Q: What is the target, and where does this antibody Fv sit on it?

Target: MKNLRLKAARARCDLSQQALADRVGVTRQTISAIEKGDYNPTINLCLAICHALNVTLNDLFWDEQEN

Starting Fv: VH: QVQLVQSGAEVKKPGSSVKVSCKASGGTLSGYSVHWVRQAPGQGLEWMGIIAVTYGDTYYNQRFKGRVTITADESTSTAYMELSSLRSEDTAVYYCARDGGGYSKSTILEVWGQGTLVTVSS VL: DIVMTQTPLSLSVTPGQPASISCRSSQSLVDDDGKTPLHWYLQKPGQSPQLLIYEASNRASGVPDRFSGSGSGTDFTLKISRVEAEDVGVYYCMQDQGLQTTFGQGTKLEIK

The predicted pose of the binder on its target:
């Protein structure tokens, strides 16, 4: 499932996938895969992305509560 | 100037495993990703997988069906690739390669190791 | 997987003459920021591969300006304006659009 919250947060910071990847220390491919839902990052990578975008884990990676 | 120095050549029997090391000298692997690429004799380059060194995140070429494990030790600036259930067709030179820098554009696979010959024979 | 197809697979060139190598991808190559995730490498005899061109057209550091890359979408070209003896080796295109990175088959360049 695509991570539209991550894409939106990155766009709000005016960062390309490559620019975010550079700040975090991963490849553009990795950011792209996370946004597309093709890769589930480790918790430490999630935290690094959140810090780079000045948001929380809940903003990007918390699944919505259901039943 | 960063250099990637790989472990020496190995001769293995079918069914065994091999672990090749790749150590950064004159630089670091921290904050970078390391790829592994192999080349069978007289053949082209085949990408095997990648690790984000700082986080341990990995992604593999599906062709290997889980036979590849890539790890890294940030404290020693060393990445490793382990290939299990070796077959004769796994005979190849195995390269590690690092991306160019955290602020450079897409200079993927810019710094290469010298290669490690792995021979699989009975 | 994105298949990368190079032509020709072998090329024999008189020194001082131009050379041209084609690379075709099975899918259009463009990343989220509009750049082309297509790169060229040279592997000289007995050596590790070295980066020549990144993002279709940008020369890597230290690469002579006789090397140029062009193309977009699915069709890409590496050109050598004047082949020198040191240009001998195998040229590979490579794409990194998604997580599955793939190389072309290689084009061997020899001197006549």
């Amino acid at each position: 499932m695509k991570n539209l919250r991550l894409k939106a947060a990155r766009a709000r910071c005016d960062l390309s996938q490559q620019a975010l990847a550079d700040r975090v220390g991963v490849t553009r491919q990795t950011i792209s895969a996370i946004e597309k839902g093709d890769y589930n990052p480790t918790i430490n990578l999630c935290l690094a992305i959140c810090h780079a975008l000045n948001v929380t884990l809940n903003d990007l990676f918390w699944d919505e509560q259901e039943n | 100037q960063v250099q990637l120095v790989q472990s020496g050549a190995e001769v293995k029997k079918p069914g065994s495993s091999v672990k090749v090391s790749c150590k950064a000298s004159g630089g670091t692997l921290s904050g970078y990703s390391v790829h592994w690429v192999r080349q069978a004799p007289g053949q082209g380059l085949e990408w095997m997988g990648i690790i984000a060194v700082t986080y341990g995140d990995t992604y593999y070429n599906q062709r290997f069906k889980g036979r590849v494990t890539i790890t890294a030790d940030e404290s020693t600036s060393t990445a490793y690739m382990e290939l299990s259930s070796l077959r004769s067709e796994d005979t190849a030179v195995y390269y590690c390669a690092r991306d160019g820098g955290g602020y450079s554009k897409s200079t993927i696979l810019e710094v290469w190791g010298q290669g490690t010959l792995v021979t699989v024979s009975s | 997987d994105i298949v990368m197809t190079q032509t020709p697979l072998s090329l024999s060139v008189t020194p001082g003459q131009p050379a041209s190598i084609s690379c075709r991808s099975s899918q259009s190559l463009v990343d989220d920021d509009g750049k082309t995730p297509l790169h060229w490498y040279l592997q000289k005899p007995g050596q590790s591969p070295q980066l020549l061109i990144y993002e279709a057209s940008n020369r890597a550091s230290g690469v002579p300006d006789r090397f140029s890359g062009s193309g977009s979408g699915t069709d890409f070209t590496l050109k050598i304006s004047r082949v020198e003896a040191e240009d001998v080796g195998v040229y590979y295109c490579m794409q990194d659009q998604g997580l599955q990175t793939t190389f072309g088959q290689g084009t061997k360049l020899e001197i006549k």

A: It is a bacterial HTH cro/C1-type domain-containing protein. The site spans helices and loops, with basic Lys7, Arg10 and Arg28, polar Gln17 and Gln29, and a largely hydrophobic surface around Val24, Val26, Tyr39 and Leu45. Binder residues carry H: for heavy or L: for light and are numbered sequentially along each chain; unprefixed residues are the target's. All structures and binding effects here are computed, not measured.

Q: How does the first trial, H:p.Asp57His with H:p.Thr58Tyr, compare with the starting template?

A: H:Asp57 hydrogen-bonds to Tyr39 and Thr42 and rests against Leu45, while H:Thr58 grazes Tyr39. Predicted affinity falls far short of the template's. No reliable pose emerges. Losing the aspartate's hydrogen bonds is a plausible cause, but the two changes cannot be separated.

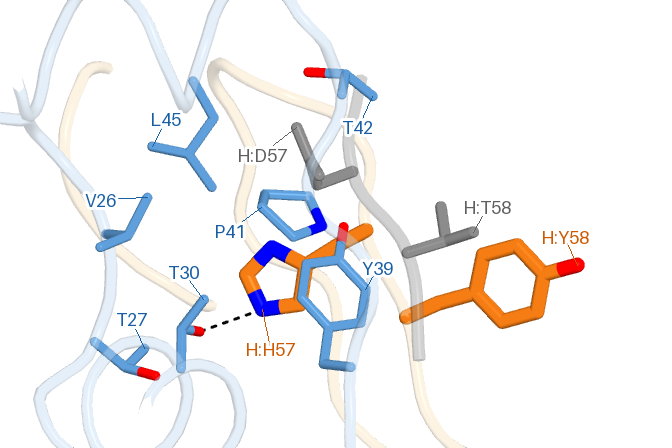
H:p.Asp57His and H:p.Thr58Tyr near Tyr39, Thr42 and Leu45, with old side chains gray, new ones orange and target residues blue. These views use one predicted model apiece and draw its polar contacts as dashes; the text follows the consensus of the predictions, so the two can differ.

Q: With H:p.Tyr55Arg and L:p.Asp31His, would the binder hold on more firmly?

A: H:Tyr55 hydrogen-bonds to the Val24 backbone and lies against Val24, Val26, Asn44, Leu45 and Ala48; L:Asp31 forms a salt bridge with Arg28. The modelled hold is far less firm. The pose shifts, and arginine keeps the backbone bond but packs only against Gly25. Histidine meets Arg28 without a salt bridge, and H:Asp57 loses Tyr39. Lost aromatic packing and lost charge pairing may both contribute.

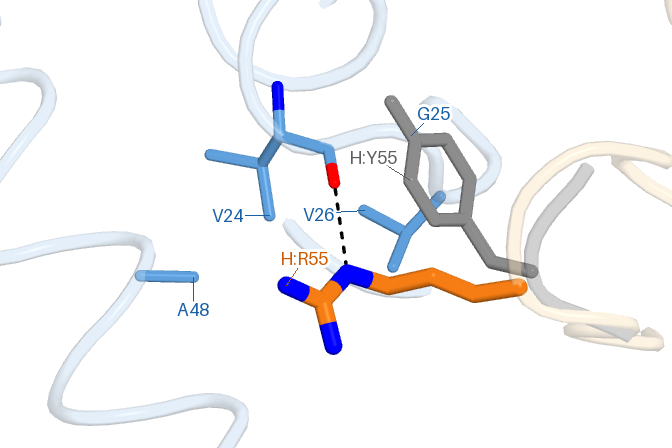
H:p.Tyr55Arg near Val24, Gly25 and Val26, with the old binder laid onto the new pose.

Q: L:p.Asp32Gln with L:p.Asp33Leu: good idea or bad?

A: L:Asp32 pairs with Arg10 and touches Gln17; L:Asp33 sits against Ser16. Predicted binding drops sharply. There is no trustworthy pose to inspect, but removing two negative charges probably suits this basic patch poorly.

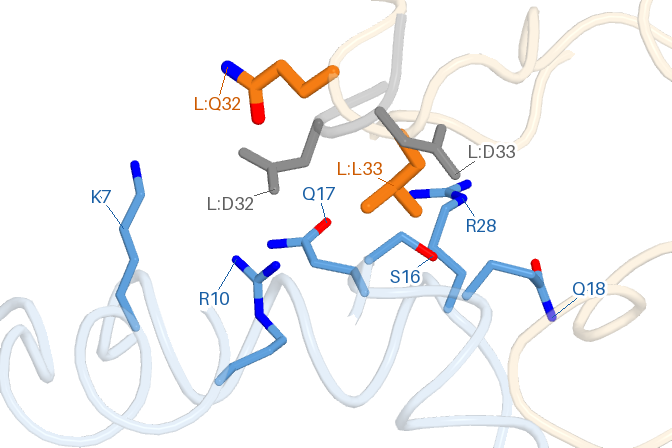
L:p.Asp32Gln and L:p.Asp33Leu laid onto the earlier pose, near Arg10, Ser16 and Gln17.

Q: How do L:p.Pro37Val and L:p.Gln97Leu alter the interaction?

A: L:Pro37 brushes Arg28, and L:Gln97 bonds to it through its own backbone. The computed interaction is enhanced, and this becomes the template. Both contacts persist, while L:Asp32 gains a salt bridge to Lys7 and L:Asp33 gains packing against Gln17 and a hydrogen bond to its backbone. The benefit may be indirect, through a repositioned CDR-L1, and neither change can be credited alone.

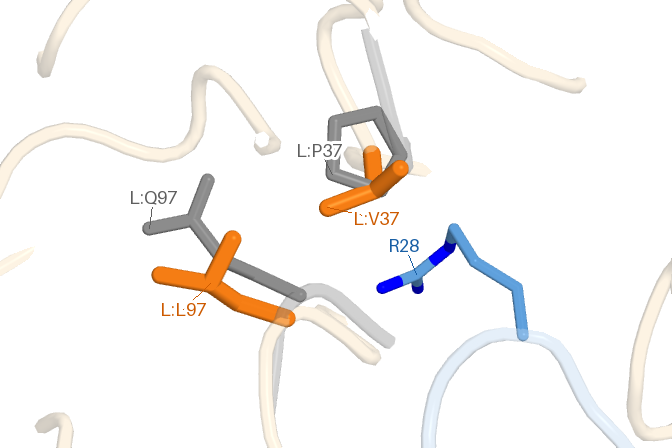
L:p.Gln97Leu and L:p.Pro37Val beside Arg28.

Q: Is H:p.Tyr32Leu better, worse or the same?

A: H:Tyr32 only skims Gly25. Predicted binding is about the same, so the template stays. Leucine skims Gly25 too. Hydrogen bonds from L:Gly98 and L:Thr101 to Gln29 disappear, which suggests they contribute little.

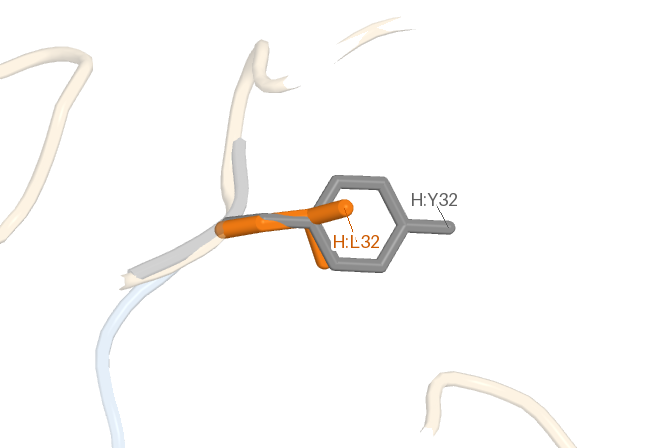
H:p.Tyr32Leu, with no target residue close enough to draw.

Q: Do H:p.Ala52Gly and H:p.Ile108Leu make a better binder?

A: H:Ala52 lightly touches Val26, and H:Ile108 leans on Gln29. This is predicted to be a far poorer binder. Glycine grazes Gly25 and Thr27, leucine grazes Gln18, and in the shifted pose H:Tyr55 loses its Val24 bond and its packing with Asn44 and Ala48. Glycine may loosen CDR-H2, though either change could be responsible.

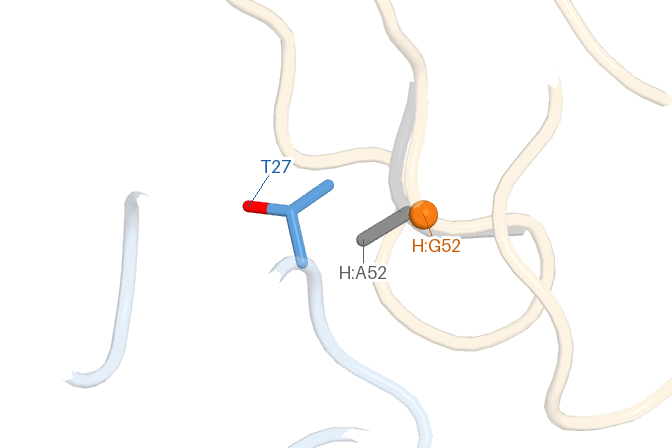
H:p.Ala52Gly near Thr27, with the old binder laid onto the new pose.

Q: How does L:p.Asp96Asn with L:p.Leu97Thr compare with the template?

A: Both old residues use their backbones to bond to Arg28; L:Asp96 also forms a salt bridge with it and contacts Gln29. Expected affinity closely matches the template, which is retained. Both backbone bonds survive, and asparagine trades the salt bridge for hydrogen bonds to Gln29. L:Asp32 swaps Lys7 and Arg10 for Lys36. The charge at L:96 seems dispensable here, perhaps because new polar contacts compensate.

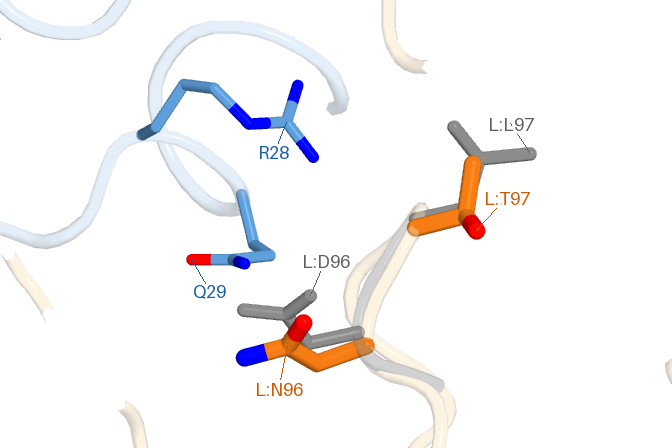
L:p.Asp96Asn and L:p.Leu97Thr beside Arg28 and Gln29.

Q: Would H:p.Tyr103Gly with L:p.Gly98Thr grip more firmly?

A: H:Tyr103 has no consistent target contact, and the L:Gly98 backbone bonds to Gln29. The predicted grip is firmer, so both changes join the template. Yet glycine only brushes Asp22, threonine only brushes Gln29, and L:Thr101 loses its Gln29 bond. The contacts do not explain the gain.

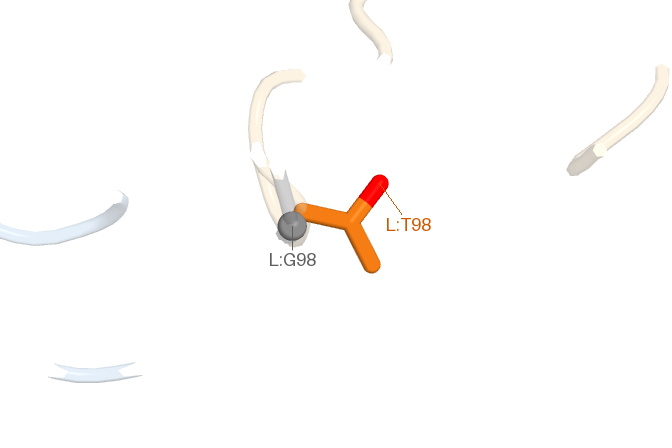
L:p.Gly98Thr, with no target residue near enough to show.

Q: H:p.Ala52Ile: good or bad for binding?

A: The alanine just reaches Val26. The change is bad for predicted binding, which drops steeply. Isoleucine packs against Val26 and Thr30, so more contact is no guarantee of improvement. A branched side chain may be too bulky for CDR-H2 to sit comfortably.

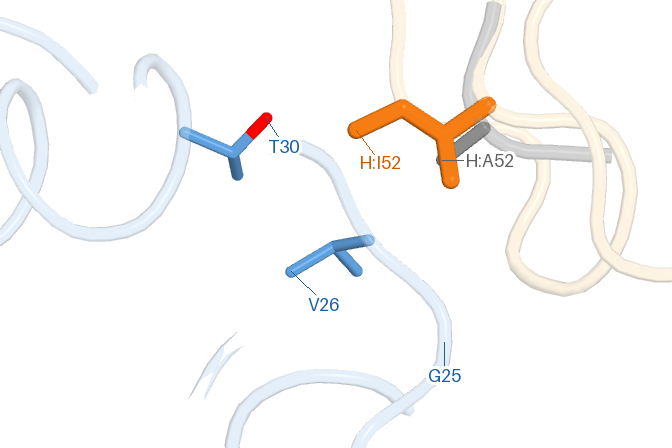
H:p.Ala52Ile near Gly25, Val26 and Thr30.

Q: What does H:p.Lys105Arg do to the interaction?

A: H:Lys105 makes glancing contact with Gln18 and Asp22. The modelled interaction is essentially unaltered, and lysine stays. Arginine only grazes Gln18, consistent with a charge-preserving swap at the rim.

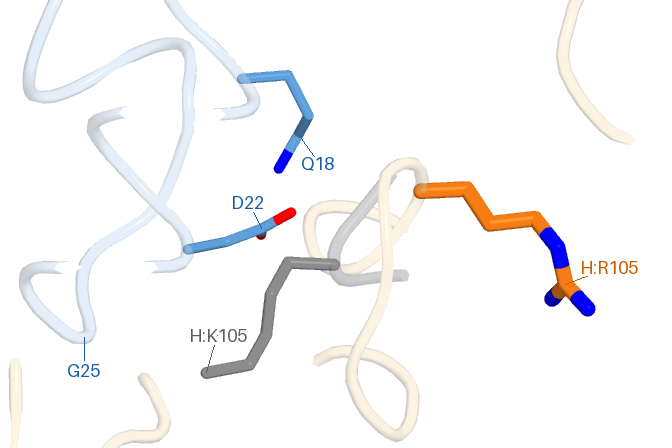
H:p.Lys105Arg near Gln18, Asp22 and Gly25.

Q: Is H:p.Tyr55His with L:p.Asp96Tyr better, worse or the same?

A: H:Tyr55 covers the patch around Val24 and Leu45, and L:Asp96 holds Arg28 by salt bridge and backbone bond. Predicted binding is far worse. Histidine keeps the Val24 bond but packs only against Leu45. The new tyrosine leaves Arg28 for Thr27 and Gln29, and L:Asp32 loses Arg10. Reduced hydrophobic cover, lost arginine contacts or both could account for it.

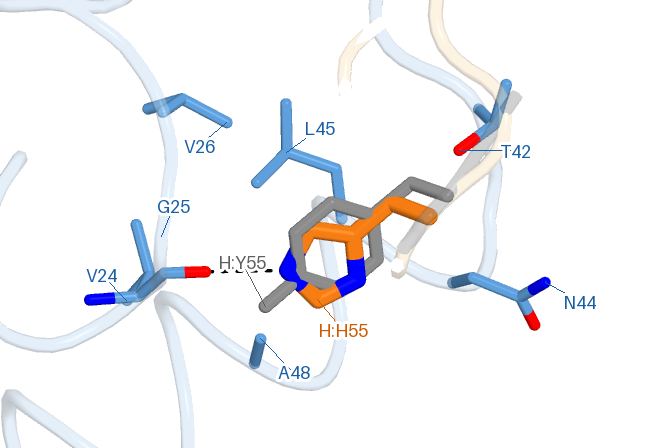
H:p.Tyr55His among Val24, Val26, Asn44, Leu45 and Ala48.

Q: Does L:p.Asp96Arg alone make a better binder?

A: The aspartate holds Arg28, as before. The variant is expected to be a much poorer binder. Arginine engages Gln29 instead, while L:Asp32 loses Arg10 and Gln17 and L:Asp33 loses Ser16. Since the asparagine variant is tolerated, bulk or repulsion from Arg28 is a likelier cause than the missing salt bridge alone.

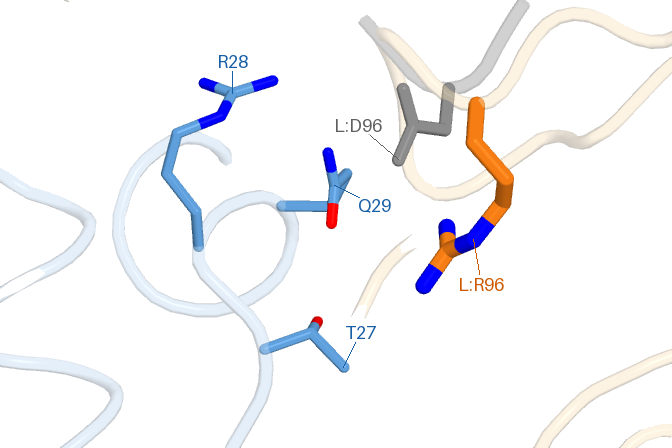
L:p.Asp96Arg near Thr27, Arg28 and Gln29.

Q: How does L:p.Asp32His with L:p.Leu99Ser measure up to the template?

A: L:Asp32 bridges to Lys7 and Arg10 and touches Gln17, though it lies near the like-charged Glu35. L:Leu99 nestles against Gln29, Thr30, Ala33 and Tyr39. Computed affinity falls far short. Histidine merely skims Lys7, Gln17 and Lys36, serine contacts Asp38, and L:Leu97 loses its Arg28 bond. Salt bridges and nonpolar packing vanish together, and either loss could matter.

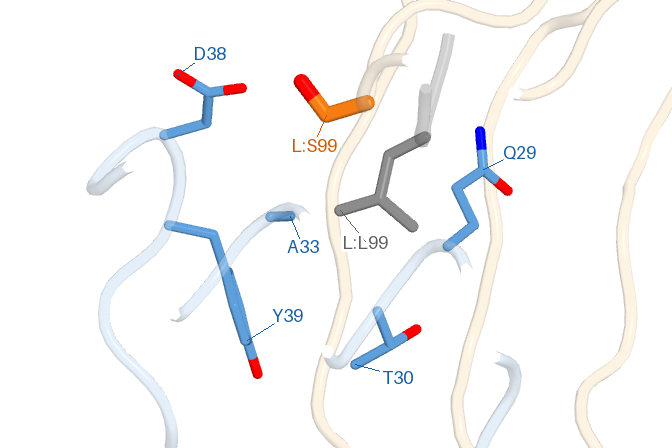
L:p.Leu99Ser near Gln29, Thr30, Ala33, Asp38 and Tyr39.

Q: Would H:p.Ile108Gln tighten the hold?

A: In this template H:Ile108 scarcely reaches Gln29. The predicted hold is about as firm as before, so the change is not kept. Glutamine hydrogen-bonds to Gln29, but that may only repay the cost of shedding water.

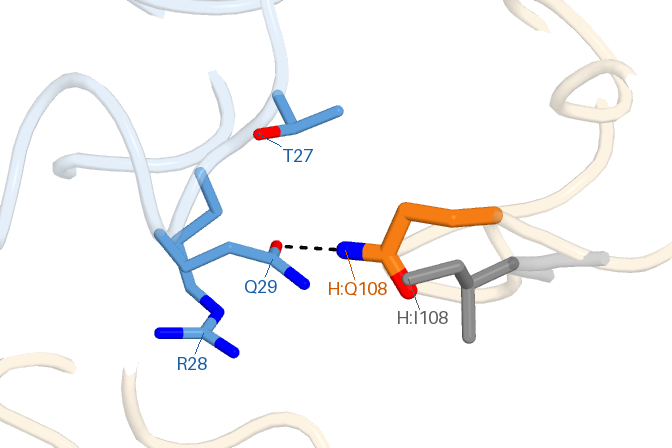
H:p.Ile108Gln near Thr27, Arg28 and Gln29.

Q: H:p.Ile108Pro: good idea or bad?

A: Again, the isoleucine has only faint contact with Gln29. Predicted affinity rises, and proline enters the template. It makes no steady contact with the target, so contacts offer no explanation. Its ring may restrain CDR-H3 in a useful shape, as leucine and glutamine would not.

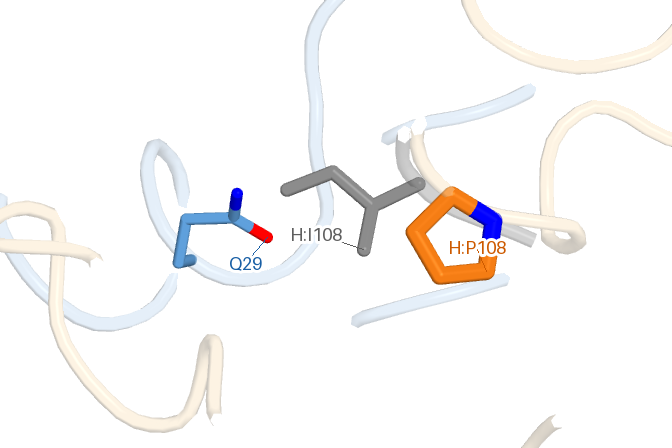
H:p.Ile108Pro near Gln29.

Q: Which design is best overall?

A: The one carrying L:p.Pro37Val, L:p.Gln97Leu, L:p.Gly98Thr, H:p.Tyr103Gly and H:p.Ile108Pro. It is predicted to bind far better than the start, with a confidently modelled interface.

Final Fv: VH: QVQLVQSGAEVKKPGSSVKVSCKASGGTLSGYSVHWVRQAPGQGLEWMGIIAVTYGDTYYNQRFKGRVTITADESTSTAYMELSSLRSEDTAVYYCARDGGGGSKSTPLEVWGQGTLVTVSS VL: DIVMTQTPLSLSVTPGQPASISCRSSQSLVDDDGKTVLHWYLQKPGQSPQLLIYEASNRASGVPDRFSGSGSGTDFTLKISRVEAEDVGVYYCMQDLTLQTTFGQGTKLEIK

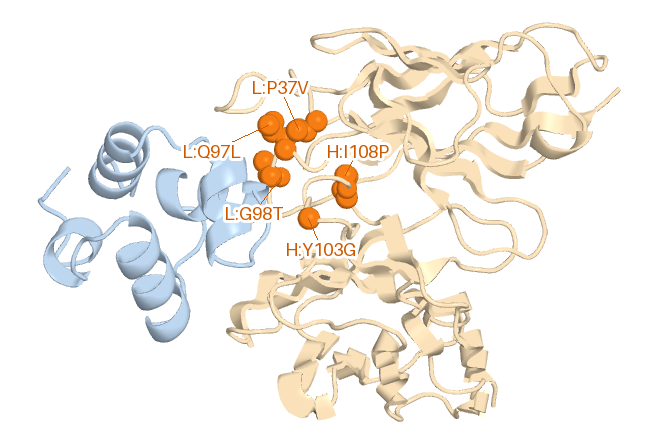
The final complex, with the target pale blue, the binder pale orange and side chains that differ from the start as orange spheres.

Q: What does this target want from a binder?

A: The predictions favor an acidic CDR-L1, with L:Asp31 facing Arg28, L:Asp32 facing Lys7 and Arg10, and L:Asp33 bonding to the backbone of Gln17 and Gln18. L:96 suits a compact polar residue, aspartate or possibly asparagine, that preserves the backbone bond to Arg28. They also favor a large aromatic at H:Tyr55, a short hydrogen-bond acceptor at H:Asp57 and a hydrophobic side chain at L:Leu99, although much of this evidence comes from paired changes.

Avoid stripping those contacts, enlarging H:Ala52, or placing a bulky or positive residue at L:96. The predicted gains come from positions whose side chains touch the target little, so keep the anchors and explore the loop residues around them.